Student: How does a small binder hold a site that mixes exposed hydrophobic side chains with charges of both signs? The target is a bacterial OmpR/PhoB-type domain-containing protein, and the binder has 72 residues.

Target: MAQETSLQLADLRLDLIRRRVERGSQRIDLTAKEFALLEMLLRRQGEVLPKSLIASQVWDMNFDSDTNVIEVAIRRLRLKIDDDFPNKLIHTVRGMGYVLEERQA

Starting binder: SVLFNRRMFEQDGFMTALPVVYFVLREQGRRVSADELERLTDKAHPELRRRVDANPGEFDLGEFIREFLARQ

Modelled complex:
């Protein structure tokens, strides 16, 4: 489903035209790669994305079996959109990758 | 080698350096944790900014990172 002006999940909203990100009432300043990573996660929300797919789609790179670059990038995105909020949206699925979805506490 | 991209660096200096630090470490046969990769990238980023400020223009980012890591 292409909602080409914005993407959202719960209180997270990504404005594709203005390239703005909000979580609840708070504007979140993302760098270019952080925005791209979040956009991919939002476009495929609910889907567990392998780290290798994230590397190829966001960085156009292959890190072989070493996923540390992706892990660092996700950690830095979490610092901005998740860590200060009670409802975490970025989830690690051990052995598989990451998913953006709303879960119940 | 990776040529320096000023536009990408200005938009996201940390994320510009991060994969290059990883590839240089791999080239050297070094496997480090995500925490250590992040720590090394955090140290490299301000040195890279100083390098760019001192001498704007193209340079080999891989060579810069290799020299940086040799001093760590």
């Amino acid at each position: 489903m292409a909602q080409e002006t914005s993407l959202q999940l719960a209180d997270l909203r990504l404005d594709l035209i203005r390239r703005r990100v909000e979580r609840g009432s708070q504007r979140i300043d993302l760098t270019a790669k952080e925005f791209a990573l979040l956009e991919m996660l939002l476009r495929r929300q609910g889907e567990v994305l392998p780290k290798s797919l994230i590397a190829s789609q966001v960085w156009d790179m292959n890190f072989d079996s070493d996923t540390n670059v992706i892990e660092v990038a996700i950690r830095r995105l979490r610092l901005k959109i998740d860590d200060d909020f009670p409802n975490k949206l970025i989830h690690t699925v051990r052995g598989m990758g990451y998913v953006l979805e709303e879960r119940q506490a | 080698s990776v040529l320096f991209n000023r536009r990408m660096f200005e938009q996201d200096g940390f994320m510009t350096a991060l994969p290059v630090v990883y590839f240089v470490l791999r080239e050297q046969g070094r496997r480090v944790s995500a925490d250590e990769l992040e720590r090394l990238t955090d140290k490299a980023h301000p040195e890279l900014r100083r390098r760019v400020d001192a001498n704007p223009g193209e340079f080999d980012l891989g060579e810069f990172i290799r020299e940086f890591l040799a001093r760590q």

Tutor: It has to cover the greasy surface while finding partners for the polar groups around it. Here the binder's second and third helices face the target's Val69, Val72, Arg75 and Arg76 and a loop bearing Met61, Phe63 and Asp64. All structures and outcomes we discuss are computer predictions, and real binding may differ.

Student: Each step is compared with the template, the best design so far. We begin with Asp12Val, in a binder loop where the aspartate lies against the target's Thr31 and hydrogen-bonds to it. What happens?

Tutor: Predicted affinity falls. Valine only grazes the target's Thr31, Ala32 and Lys33. The binder's Met15 gains contacts with the target's Glu34 and Trp59, and its Leu18 with Ala73, but these apparently cannot replace the lost polar anchor.

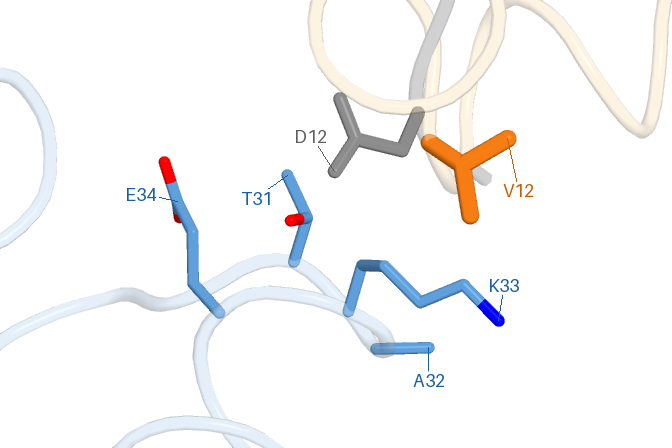
Asp12Val near the target's Thr31, Ala32, Lys33 and Glu34, with the old side chain gray, the new one orange and target residues blue. Each close-up shows one of several predicted models, with close polar atoms joined by dashes; a bond that most other predictions lack is treated as absent in the text.

Student: Pro19, in the binder's second helix, rests on the target's Met61 and Phe63. What does Pro19Val do?

Tutor: It ranks better and becomes the template. Val19 touches only Met61, which the binder's Phe23 now reaches too. Proline lacks the backbone NH for a helical hydrogen bond, so valine may steady the helix while keeping the surface hydrophobic.

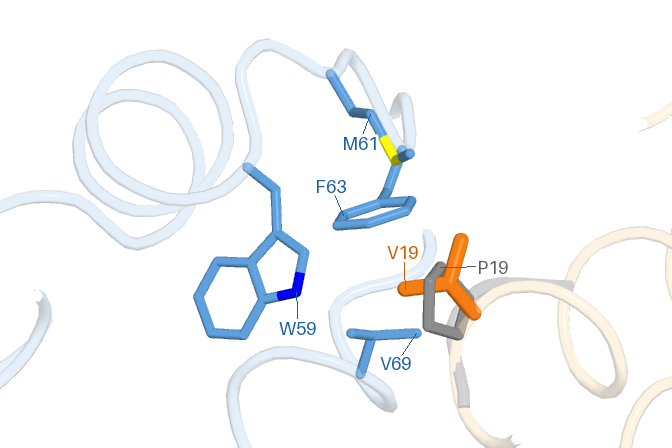
Pro19Val with the target's Trp59, Met61, Phe63 and Val69.

Student: And Gln11Ser? That glutamine, in the binder's first helix, just brushes the target's Thr31 and Ala32.

Tutor: The ranking is about the same, so glutamine stays. Serine is equally peripheral, which suggests there is little interaction to lose.

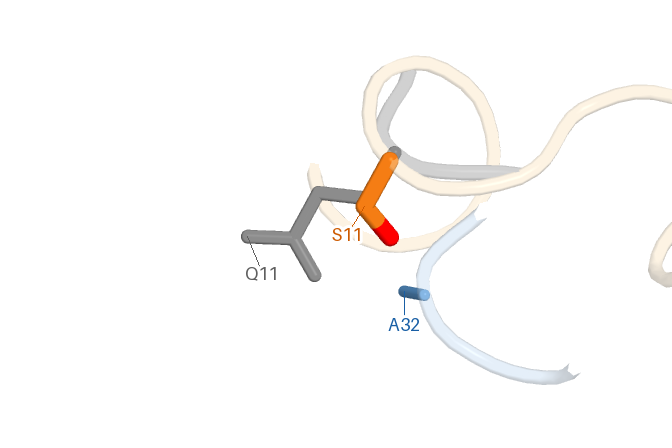
Gln11Ser beside the target's Ala32.

Student: In this template, the binder's Asp12 touches the target's Thr31 and Lys33, hydrogen-bonding to the threonine and to the lysine's backbone. How does Asp12Asn fare?

Tutor: It underperforms in silico. Asparagine keeps the Lys33 contacts but lets go of Thr31, while the binder's Met15 picks up the target's Glu34. The shape is similar, so the carboxylate's charge and ability to accept hydrogen bonds probably matter.

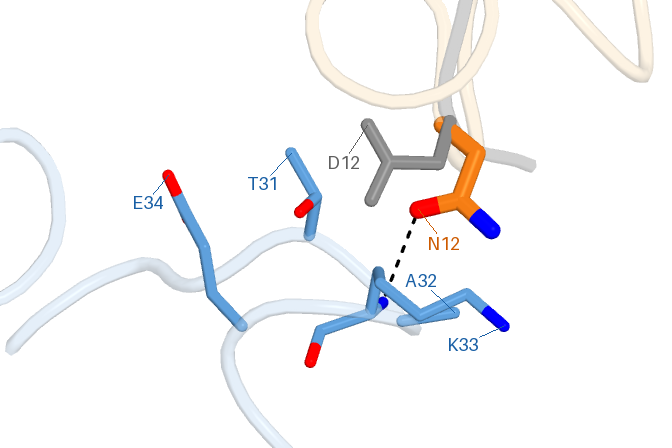
Asp12Asn with the target's Thr31, Ala32, Lys33 and Glu34.

Student: Phe23, on the binder's second helix, lies against the target's Met61 and Phe63. What about Phe23Asp?

Tutor: That design is predicted to bind far more weakly. Aspartate hardly reaches Met61 and loses Phe63. Either the missing ring or a negative charge beside hydrophobic groups could be responsible.

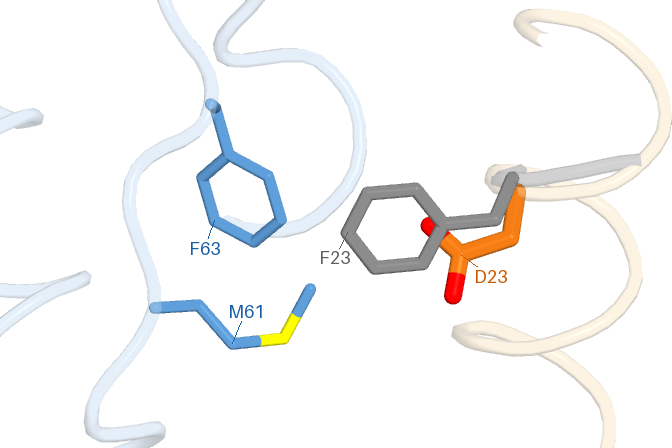
Phe23Asp facing the target's Met61 and Phe63.

Student: Suppose the same ring comes off Met61 and Phe63 through Phe23Ser?

Tutor: Predicted affinity is essentially unchanged, and the template keeps phenylalanine. Serine makes as little contact as aspartate, so losing the ring does not explain the previous result. The charge is the likelier cause, perhaps because a carboxylate is costly to shield from water.

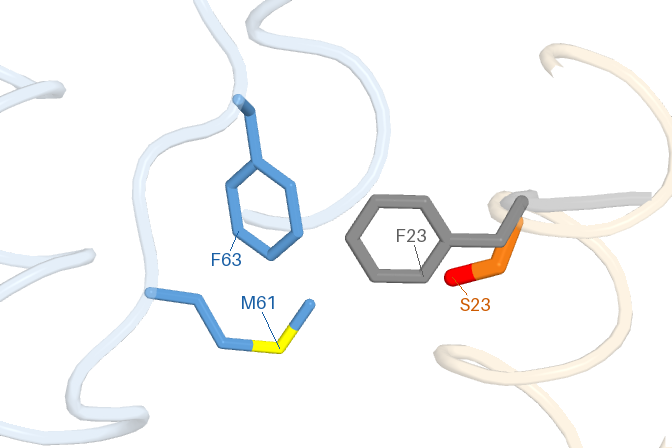
Phe23Ser facing the target's Met61 and Phe63.

Student: Pro46Ala is in the binder's third helix, where the proline has no lasting contact with the target. Does it matter?

Tutor: It outperforms the template in silico and is carried forward. Alanine makes no lasting contact either, so the interface offers no explanation. Its preference for helices may help the binder hold its shape.

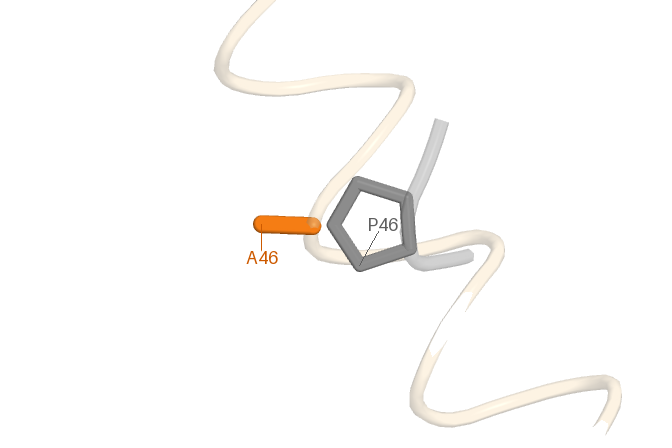
Pro46Ala, with no target residue close enough to be drawn.

Student: What does Asp12Asn do on this template? The aspartate still touches and hydrogen-bonds to the target's Thr31 and Lys33.

Tutor: It ranks far worse. This time asparagine keeps the hydrogen bond to Thr31 and loses Lys33. On both templates the amide holds only part of what aspartate holds, suggesting that the charged group is needed to span this spot.

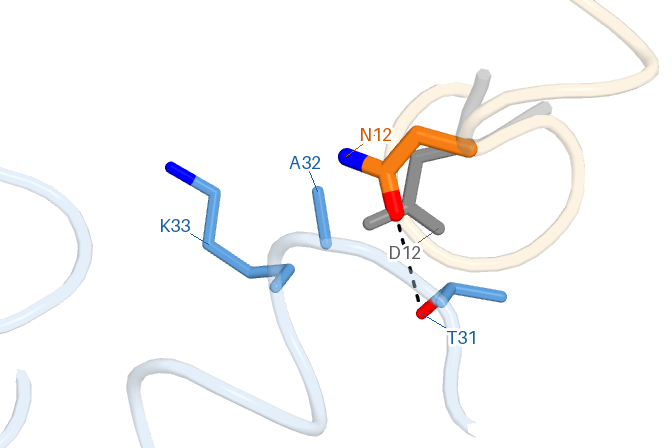
Asp12Asn with the target's Thr31, Ala32 and Lys33.

Student: Ala34, on the binder's third helix, sits against the target's Asn68 and Glu71. What comes of Ala34Ile?

Tutor: Predicted affinity falls. Isoleucine touches the same residues, so the contacts alone do not say why. A bulky, branched side chain may fit this polar spot poorly, or suit the helix less than alanine does.

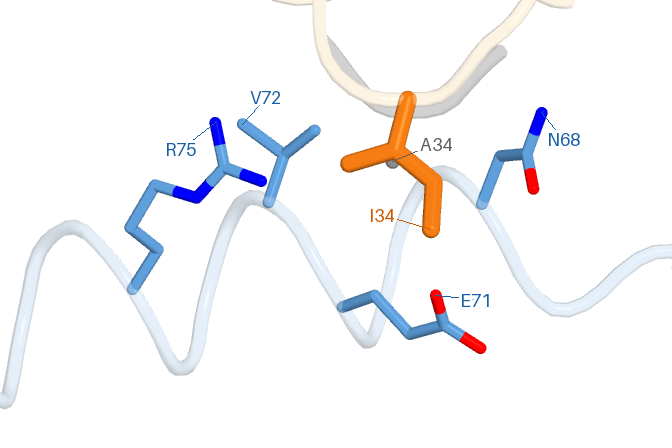
Ala34Ile among the target's Asn68, Glu71, Val72 and Arg75.

Student: How about Phe23Leu, again replacing the ring that covers the target's Met61 and Phe63?

Tutor: It ranks about level, leaving the template as it is. Leucine retains Met61 but not Phe63. Together with serine, this suggests the position accepts neutral side chains of quite different sizes.

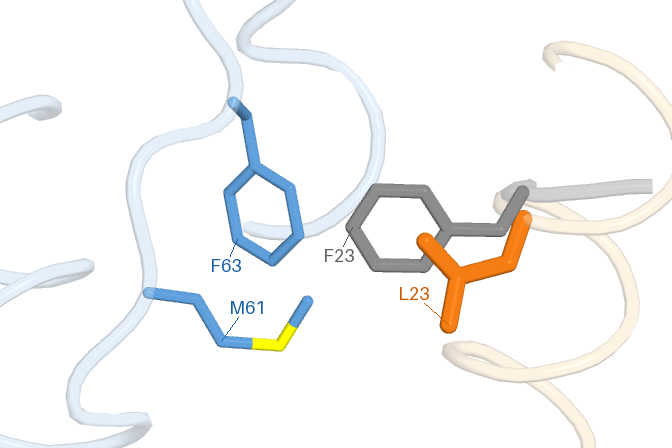
Phe23Leu facing the target's Met61 and Phe63.

Student: Phe14, in the binder's second helix, presses on the target's Val72 and Arg76. What is the result of Phe14Met?

Tutor: Predicted affinity falls sharply. Methionine keeps Arg76 but misses Val72, and the binder's Glu38 loses its salt bridge to Arg76. The rigid, flat ring probably both covers the valine and positions the arginine for that pairing, which a flexible chain does less well.

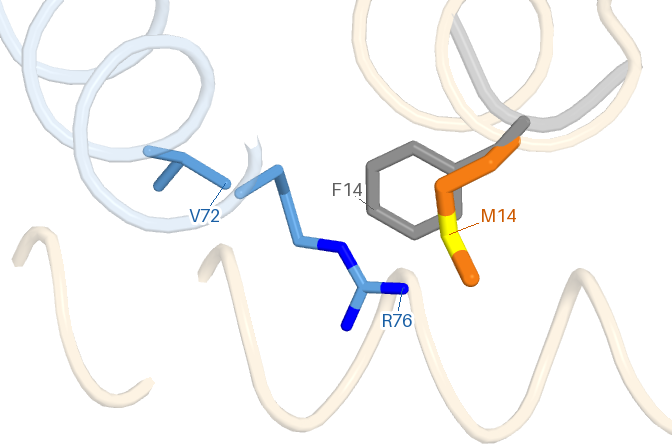
Phe14Met with the target's Val72 and Arg76.

Student: And Gln11Met, where the binder's glutamine skims the target's Thr31 and Ala32?

Tutor: There is no appreciable change in rank, and it is not adopted. Methionine merely skims the same residues. As with serine, the side chain seems too marginal for its chemistry to count.

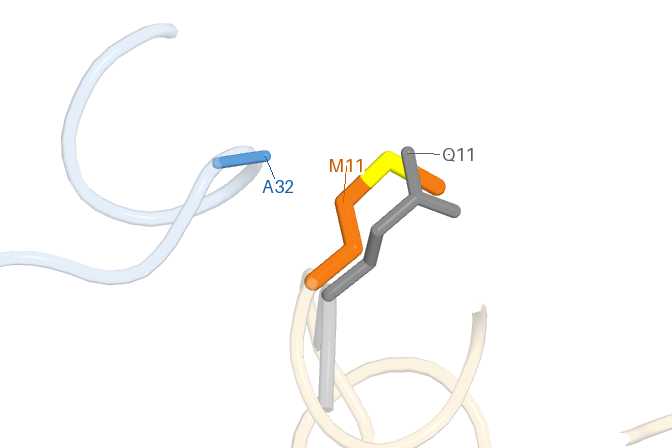
Gln11Met beside the target's Ala32.

Student: Arg26, on the binder's second helix, forms a salt bridge with the target's Asp64. What does Arg26Gln do?

Tutor: The two designs perform about equally in silico, so arginine remains. Glutamine gives up the bridge and scarcely touches Asp64. An ion pair at an interface's edge may contribute little, because water competes for both charges.

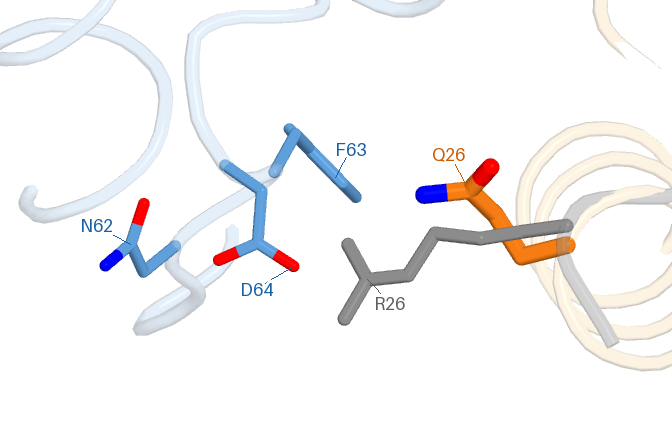
Arg26Gln near the target's Asn62, Phe63 and Asp64.

Student: Arg31, in a binder loop, pairs with the target's Asp66. What about Arg31His?

Tutor: Predicted affinity holds roughly steady, and the template is unchanged. Histidine has no persistent contact with the target, so this salt bridge also appears dispensable, at least when removed alone.

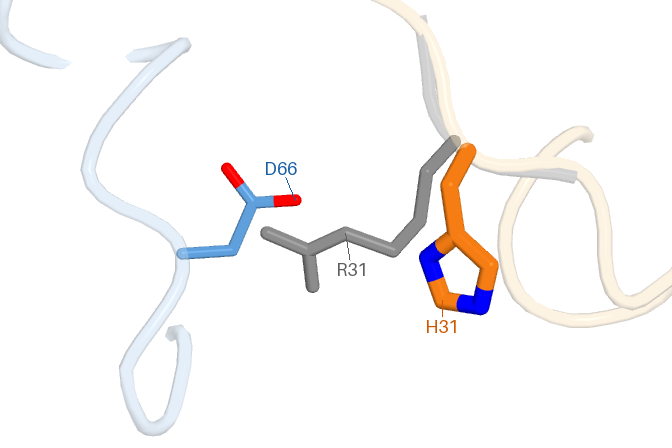
Arg31His near the target's Asp66.

Student: Ser33, in the same binder loop, lightly touches the target's Asn68. How does Ser33His do?

Tutor: It is predicted to bind more tightly and becomes the template. Histidine itself still only grazes Asn68, but the binder's Tyr22 gains a hydrogen bond to the target's Asp66 and settles against Asn68. The benefit may be indirect, through a small adjustment that seats the tyrosine better.

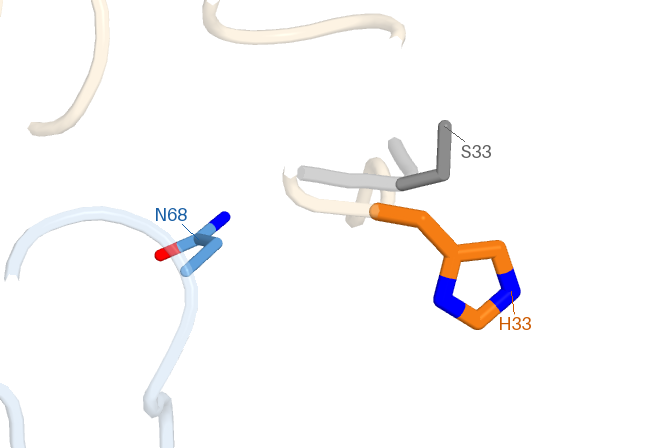
Ser33His beside the target's Asn68.

Student: Thr16, in the binder's second helix, makes no steady contact with the target. What follows from Thr16Asp?

Tutor: It ranks worse. Aspartate makes no steady contact either, so the cause is uncertain. It tends to be unfavorable within helices, and might unsettle one that carries much of the interface.

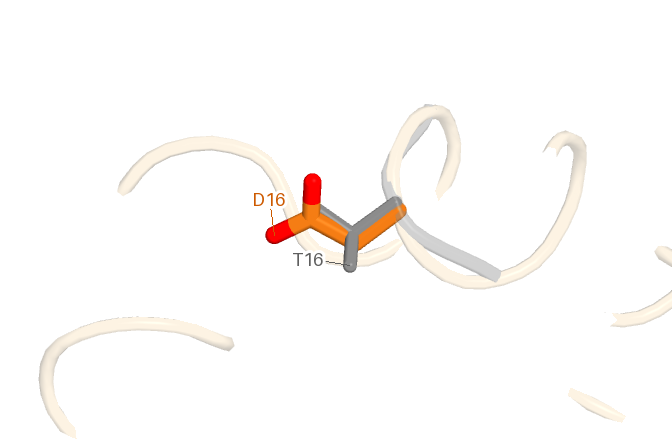
Thr16Asp, with no target residue near enough to be shown.

Student: Leu18, on that helix, nestles against the target's Val69 and Val72. What happens with Leu18Phe?

Tutor: It underperforms by a wide margin in silico. The prediction no longer places the binder on the target with confidence, so no new contacts can be described. The ring may be too large for a space that leucine fits closely.

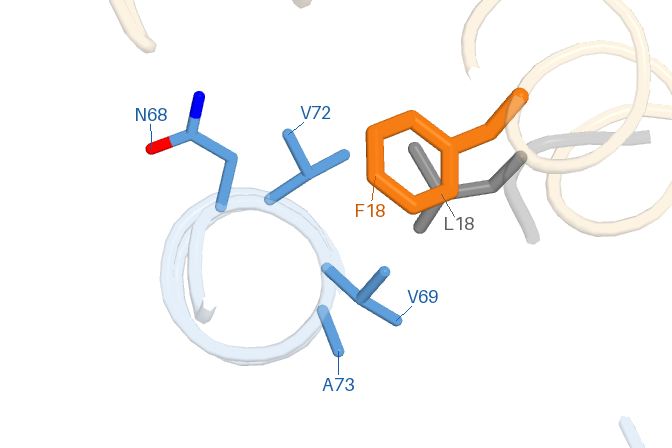
Leu18Phe with the target's Asn68, Val69, Val72 and Ala73.

Student: Which design comes out best overall?

Tutor: The one carrying Pro19Val, Pro46Ala and Ser33His. It ranks far better than the starting binder, and its interface is predicted with confidence.

Final binder: SVLFNRRMFEQDGFMTALVVVYFVLREQGRRVHADELERLTDKAHAELRRRVDANPGEFDLGEFIREFLARQ

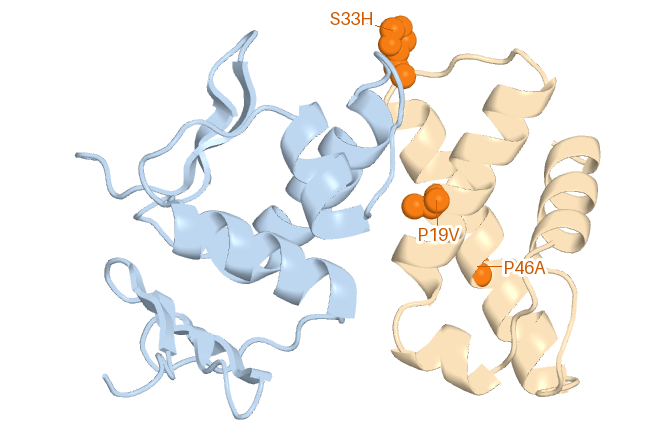
The final complex, with the target pale blue, the binder pale orange and the side chains that differ from the start as orange spheres.

Student: So what does this target want from a binder?

Tutor: The predictions favor a closely fitted hydrophobic center with polar anchors around it. On the binder, that means an aromatic ring at position 14 against the target's Val72 and Arg76, a leucine-sized side chain at 18 against Val69 and Val72, and aspartate at 12 to span Thr31 and Lys33. Small alanine is preferred to isoleucine at 34, histidine to serine at 33, and valine and alanine to the helical prolines at 19 and 46.

In the modelled complex, the binder's Met15, Tyr22 and Leu37 extend the packing, while its Asp35, Glu38 and Asp42 pair with the target's Arg75 and Arg76, although none of these is tested by substitution. Binder positions 11, 26 and 31 look tolerant, as does 23 for the neutral residues tried. The predictions argue against aspartate at 16 or 23, extra bulk at 18 or 34, and giving up the carboxylate at 12 or the ring at 14.